Design review of a minibinder against a DUF4440 domain-containing protein

Target sequence: MTTETADKPTAPRTTTAEPTAPETTTAEPTTATPTEQADLKAIEQVVATVERTQRAKDPEGFLALFHPDALWTTAHGKVLIGFDAIAEFTRAVLPAATWDGEVTYEVVHAQFLRPDVAAVKVRQVYHSPTGDSEGAPLYVMTKQDDGRWLLHACQNTEVRVD

Starting binder, 81 residues: SDDGDLEILEVFRNPGAGRMQVIVRYKGEIYAAKVDIDKEDDEEKLAEKVRKELERVLKDAPNVKKIEAWYEDGKLKVRAR

Here is the predicted structure of the unmutated complex.
Amino acid sequence: MTTETADKPTAPRTTTAEPTAPETTTAEPTTATPTEQADLKAIEQVVATVERTQRAKDPEGFLALFHPDALWTTAHGKVLIGFDAIAEFTRAVLPAATWDGEVTYEVVHAQFLRPDVAAVKVRQVYHSPTGDSEGAPLYVMTKQDDGRWLLHACQNTEVRVD
Amino acid sequence: SDDGDLEILEVFRNPGAGRMQVIVRYKGEIYAAKVDIDKEDDEEKLAEKVRKELERVLKDAPNVKKIEAWYEDGKLKVRAR
């Protein structure tokens, strides 16, 4: 009847636009930015150092991971405020502790509250031939100006089974 | 004395290995009480095991007092009097 096709300012792009999401995109690593991936790796390296220094009963190596203003509540509920308190506790307790098995620490989840602040859930396991015992620490970590991540708050929690 | 003479610094529990270790400070010095634990141990039995082991490891400490241990609201407590 009338007349001419109106010009479309948005010619349809027949994008062969595919579904943008692969079927297996539920994997967490594929959603992290490159900066977050690097920071996650650094966070995991700090937690690996926690494991190594705890297994070696190395107070100074463990203490080097802490922010000067750090907070720590132990599994027994002892509240430690600031580096000096944490250092006094660690130097007293870590060399005296003995274990029949091995302890491992695994990052279960890391959540960036800010680009330079992470809440990190850790699975702590004391392994033995006759069974395991488990902790579920929360670490709040902060990224320093030099790019290092430090433990700023640590809440140890014992996982009770039955 | 009050709780300042004897203080629990940390409790390490490994129920799978049947072990518990209580780290204490007594008059400035650090001691470890290591006890074997059974799955059937109630809190009273466990506290008595800790009390006995603390007496053993503290036997040569200066001015050793009577050691008490008990659970209060699920937490292990110790005292030297």

All structures and binding outcomes described here were computed, and none was measured in an experiment.

The site included a helical face of the target (E88, F89, A92, V93, A96), the adjoining A97 to D100 loop, and the region around H76 and K78. It extended to target loop residues T130, S133, E158 and R160. The binder laid its first strand across this surface, reached target T130 with the following loop, and added contacts from its second and third strands. Each variant was made from the best design so far, called the parent, and every replacement was in the binder.

1. The first variant combined A17->W, K34->Y and K75->S. Loop residue A17 had hydrogen-bonded through its backbone to target T130, third-strand K34 had bonded to target T98, and fifth-strand K75 had grazed target H76. Modelling suggested that the replacements greatly loosened binding relative to the parent. No reliable pose emerged; the new aromatic rings may have crowded the target's loops.

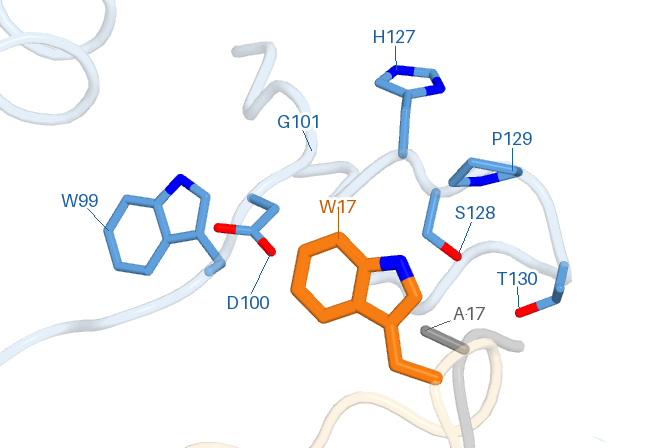
A17->W near target W99, D100, S128 and T130, with the old side chain gray, the new one orange and target residues blue. Each close-up shows one of several predicted models, with close polar atoms joined by dashes; the discussion ignores those that don't recur across predictions.

2. F12->R changed a first-strand residue that had nestled against target V93, A97 and W99, while K34->Y changed a partner of target T98. With both in place, predicted binding fell sharply. The binder could not be placed with confidence. Putting a charge into a hydrophobic patch was probably costly, although K34->Y could also have contributed.

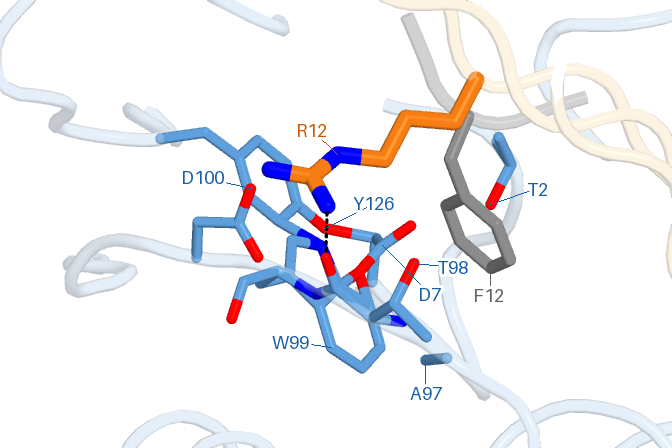
F12->R beside target A97, T98, W99 and Y126.

3. R13->Y, P15->F and G16->M altered the end of the first strand and its loop. R13 had formed a salt bridge with target E158, P15 had brushed target S133, and the G16 backbone had bonded to target T130. This variant was predicted to be a far worse binder than the parent, and its pose was uncertain. Possible causes were the lost charge pair and a loop less able to turn without glycine.

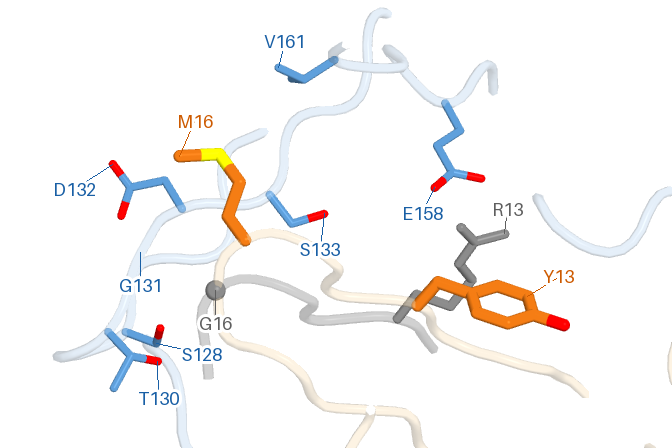
G16->M and R13->Y with target T130, G131, S133 and E158.

4. I8->Q replaced a first-strand residue resting on target H76, and R25->H replaced the second-strand salt-bridge partner of target E88. Set against the parent, the variant was a much weaker binder in the prediction. No dependable complex was obtained. Glutamine may have covered the histidine ring less well than isoleucine, and a short, mostly neutral histidine would hardly reproduce arginine's charge pairing.

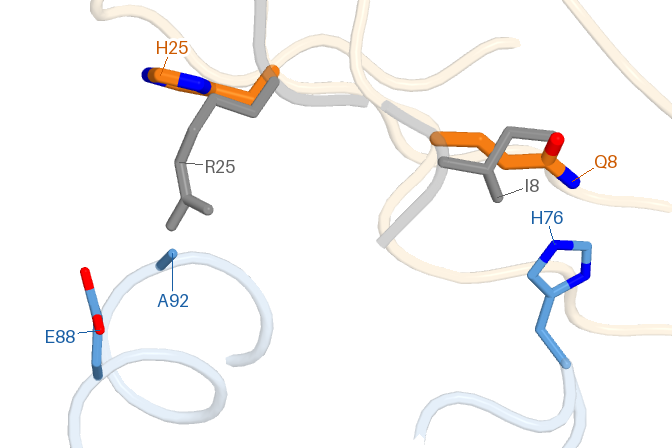
I8->Q and R25->H with target H76, E88 and A92.

5. I8->L, R13->L and I23->V came together. I8 had touched target H76, R13 had paired with target E158, and second-strand I23 had lain against target V93 and A96. The calculation pointed to far looser binding than the parent's, with no trustworthy pose. Losing the arginine was the largest chemical change, but the other replacements could have disturbed close packing too.

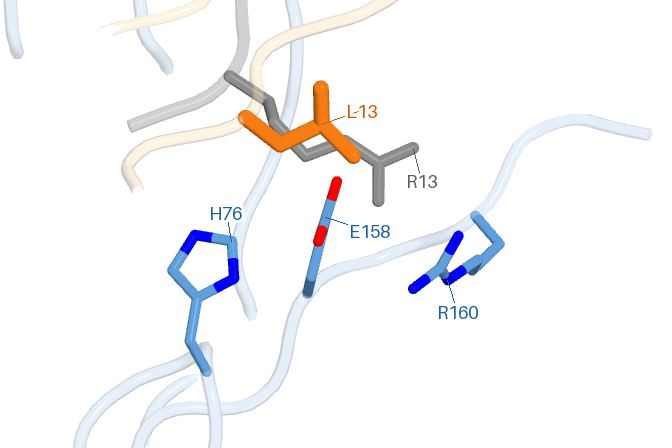
R13->L near target H76, E158 and R160.

6. Q21->H and R25->Y both lay in the second strand. Q21 had contacted target A97 and hydrogen-bonded to the backbone and side chain of target T98; R25 had paired with target E88. With these replacements, computed binding dropped steeply. The new contacts were unresolved, though a rigid histidine ring plausibly could not match glutamine's hydrogen-bond geometry.

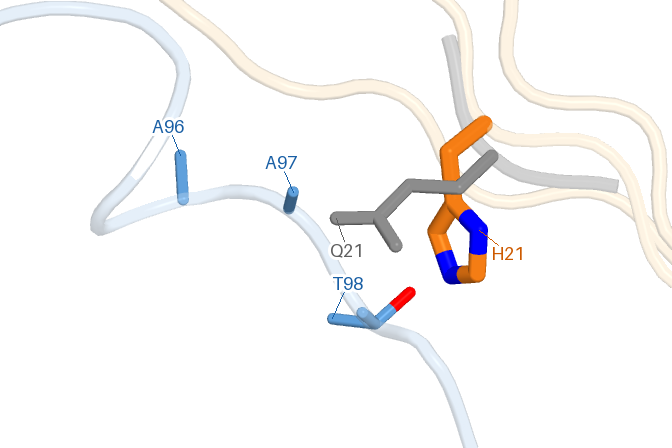
Q21->H beside target A96, A97 and T98.

7. I8->L, R19->E and R25->V changed the residue on target H76 and the second-strand arginines paired with target D100 and E88, respectively. The variant was modelled as a much poorer binder than the parent and had no convincing pose. Glutamate at position 19 may have been repelled by target D100, but its effect was not isolated.

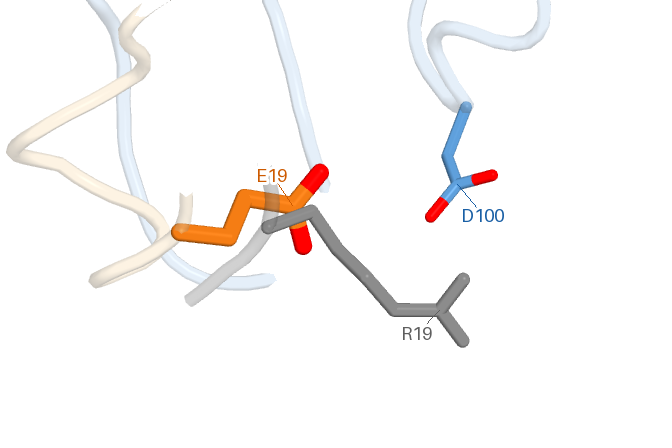
R19->E with target D100.

8. N14->M replaced a first-strand residue lying against target W99, and A32->S a third-strand residue that had only skimmed target A96. Compared with the parent, this variant was predicted to be a far stronger binder, and it became the new parent. M14 fitted against target W99, Y126 and S133, while S32 made no lasting contact. Binder G16 gained a backbone hydrogen bond to target S133 and binder Q21 bonded to the backbone of target A96, although binder A17 lost its bond to target T130 and binder I23 its packing on target V93. Flexible, nonpolar methionine probably suited the aromatic surface better than asparagine, though neither replacement was tested alone.

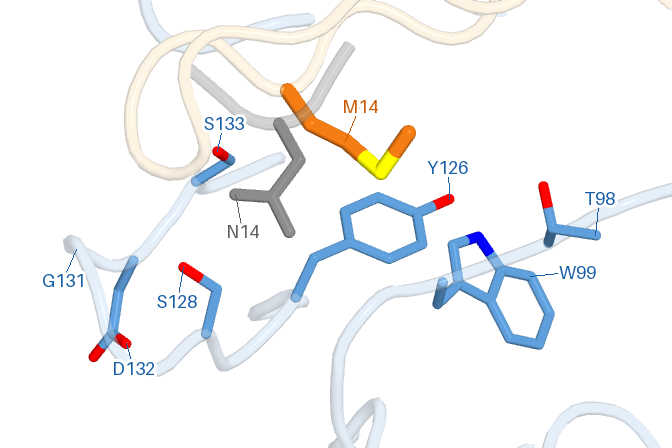
N14->M among target W99, Y126, S128 and S133.

9. V11->Q, M14->Y and G16->Y were made on that parent. First-strand V11 had rested on target H76, M14 on target W99, Y126 and S133, and the G16 backbone had bonded to target T130, G131 and S133. The model suggested greatly loosened binding and gave no reliable placement. The tyrosines may have been too bulky where the binder approached the target closely.

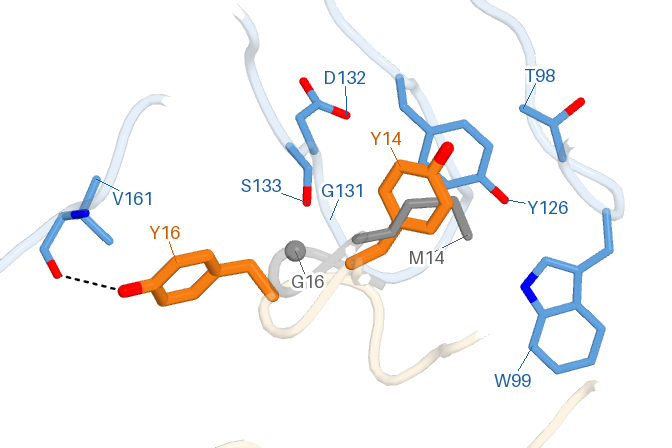
G16->Y and M14->Y with target W99, Y126, G131 and S133.

10. G16->L, A17->H and R19->S replaced the same glycine, an alanine lightly touching the target's loops, and the partner of target D100. With them in place, predicted binding fell far below the parent's. L16 and S19 held no steady contact, and H17 only grazed target T130. Binder F12 shifted from target V93 to Y126. Losing the glycine's backbone bonds may have let the interface slip.

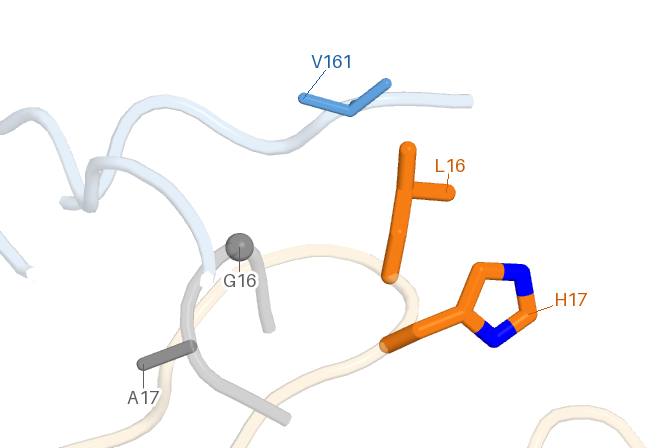
G16->L and A17->H with target V161, the old binder laid onto the new pose.

11. A17->I and R25->P changed residues with only glancing contacts in this parent, A17 around target D100 and T130, and R25 at target E88 and A92. The variant was computed to be a far worse binder, without a credible pose. Those faint contacts did not explain the drop. Proline, which lacks a backbone amide hydrogen, may have disrupted the binder's own sheet.

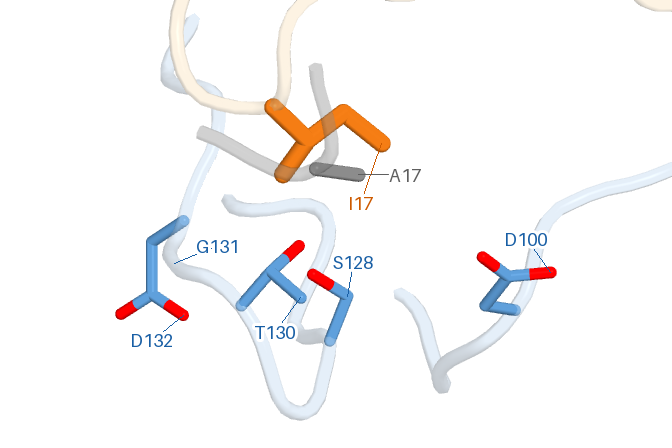
A17->I near target D100, S128, T130 and G131.

12. L9->M replaced a first-strand residue against target V93. R13->Q replaced the arginine that had paired with target E158 while lying near the like charge of target R160. Against the parent, the variant was a weaker binder in the model. M9 still touched target V93, whereas Q13 made a backbone hydrogen bond to target S133 and had no salt bridge. Binder F12 lost target V93, and binder M14 lost target W99. The charge pair was perhaps worth more than relief from repulsion, though the altered packing could also have mattered.

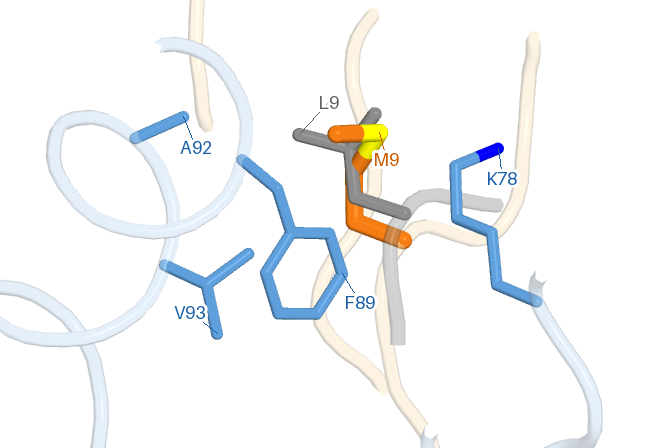
L9->M beside target K78, F89, A92 and V93.

13. V11->L enlarged a residue on target H76, and Q21->Y replaced the glutamine hydrogen-bonded to target A96 and T98. The modelled complex indicated much looser binding than the parent's. L11 stayed on target H76 and added a backbone bond to it, while Y21 lay against target T98 and W99 without hydrogen bonding. Binder G16 lost its bonds to target T130 and G131. The new packing apparently did not repay the lost polar contacts.

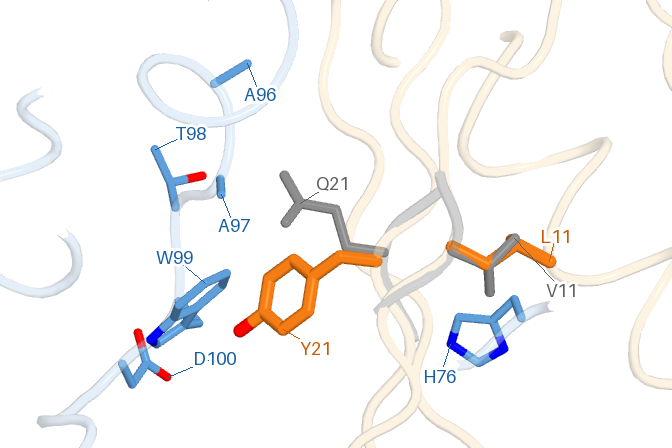
Q21->Y and V11->L with target H76, A96, T98 and W99.

14. E10->D, F12->Y and P15->Q were combined. First-strand E10 had hydrogen-bonded to target T74 and lain along target F89 and V93; F12 had contacted target V93 and A97, and P15 had brushed target S133. With these replacements, expected binding fell. D10 kept its packing on the helix but lost target T74, Y12 merely grazed target Y126, and the Q15 backbone bonded to target S133. Binder G16 again lost its bonds to target T130 and G131. The added hydroxyl at position 12 may have suited the nonpolar patch poorly, or the loop may have needed proline's rigidity.

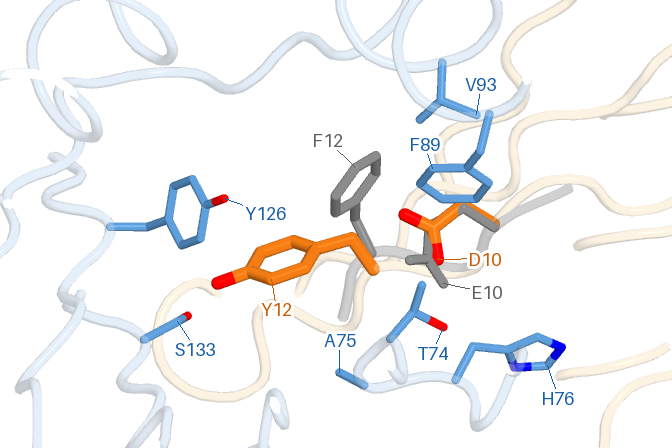
E10->D and F12->Y with target T74, F89, V93 and Y126.

15. R19->F, Q21->E and K75->F came next. R19 had paired with target D100, Q21 had bonded to target A96 and T98, and K75 had made no stable contact. The variant was predicted to be a better binder than the parent and was carried forward. F19 settled against target W99 and Y126, E21 hydrogen-bonded to target T98 and the backbone of T98 and W99, and F75 only skimmed target H76. Binder A17 gained packing on target Y126, and binder I23 regained target V93, while binder E10 lost its bond to target T74. Aromatic packing and a carboxylate accepting bonds from backbone amides plausibly outweighed the lost salt bridge, but their shares could not be separated.

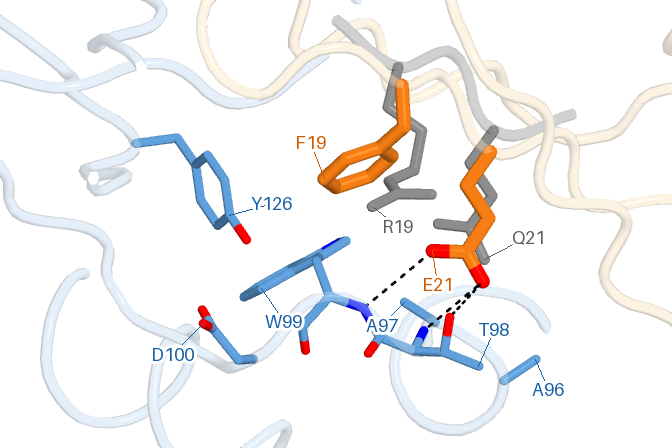
Q21->E and R19->F with target T98, W99, D100 and Y126.

16. F12->Y changed the ring on target V93, A97 and W99, and A17->F enlarged the alanine on target Y126. Set against the new parent, the variant was a far weaker binder by prediction. Y12 kept the same partners and F17 reached target Y126, H127 and S128. However, binder F19 lost target Y126, binder M14 lost target S133, and binder G16 lost its bond to target G131. F17 may have displaced its neighbours, although a cost from the Y12 hydroxyl remained possible.

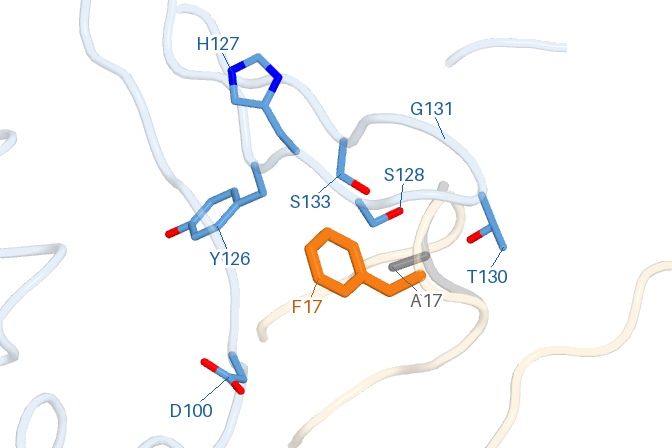
A17->F near target Y126, H127, S128 and G131.

17. F12->V shrank the residue on target V93, A97 and W99, while R13->E and E21->R reversed the charges facing target E158 and the target T98 to W99 backbone. The prediction suggested much looser binding than the parent's, and no pose was well supported. Likely reasons were reduced hydrophobic cover, repulsion from target E158, and an arginine side chain unable to accept hydrogen bonds.

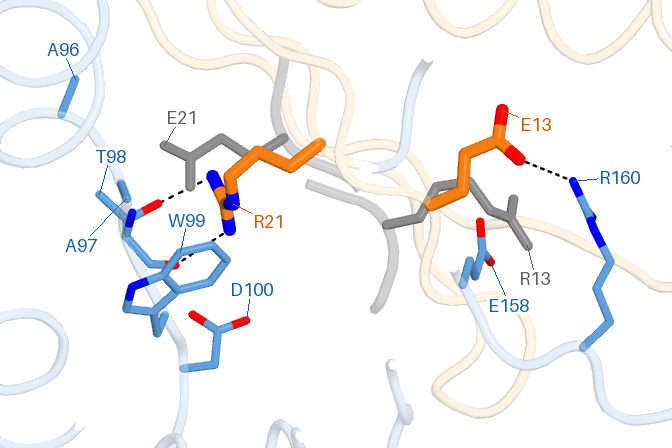
E21->R and R13->E with target T98, W99, E158 and R160.

The best design was variant 15, which carried N14->M, A32->S, R19->F, Q21->E and K75->F. It had a confidently modelled interface and was predicted to bind far better than the start.

Final binder: SDDGDLEILEVFRMPGAGFMEVIVRYKGEIYSAKVDIDKEDDEEKLAEKVRKELERVLKDAPNVKKIEAWYEDGFLKVRAR

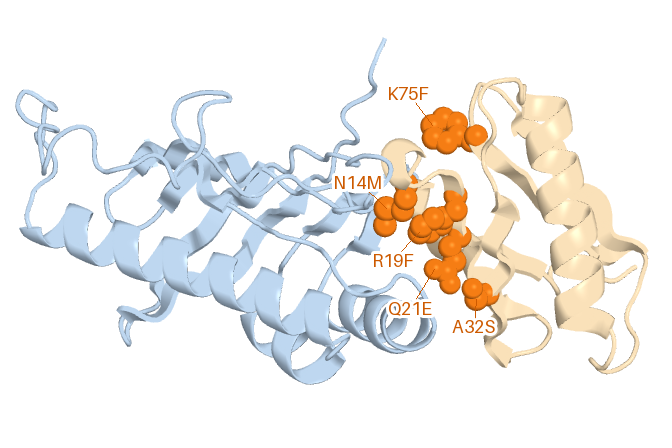
The final complex, with the target pale blue, the binder pale orange and side chains that differ from the start as orange spheres.

The predictions favored nonpolar cover for target W99 and Y126, supplied by binder M14 and F19, with binder F12 spanning target V93, A97 and W99. They also favored a hydrogen-bond acceptor, glutamate or glutamine, at binder position 21 facing the target's T98 loop, and arginine at 13 opposite target E158. In the best design, binder L9, E10, I23 and I30 lined the target helix, binder I8 and V11 covered target H76, and binder E7 paired with target K78. Binder positions 7 and 30 were never varied, and 32 and 75 made little contact.

Because every variant combined replacements, these preferences remained inferences. On that footing, the predictions favored keeping the binder's loop compact, with P15, G16 and A17, so that its backbone could bond to target T130, G131 and S133. They weighed against bulk at binder positions 16 and 17, a polar or smaller residue at 12, loss of the positive charge at 13, a ring or positive charge at 21, an acidic or small polar residue at 19, and proline within the second strand.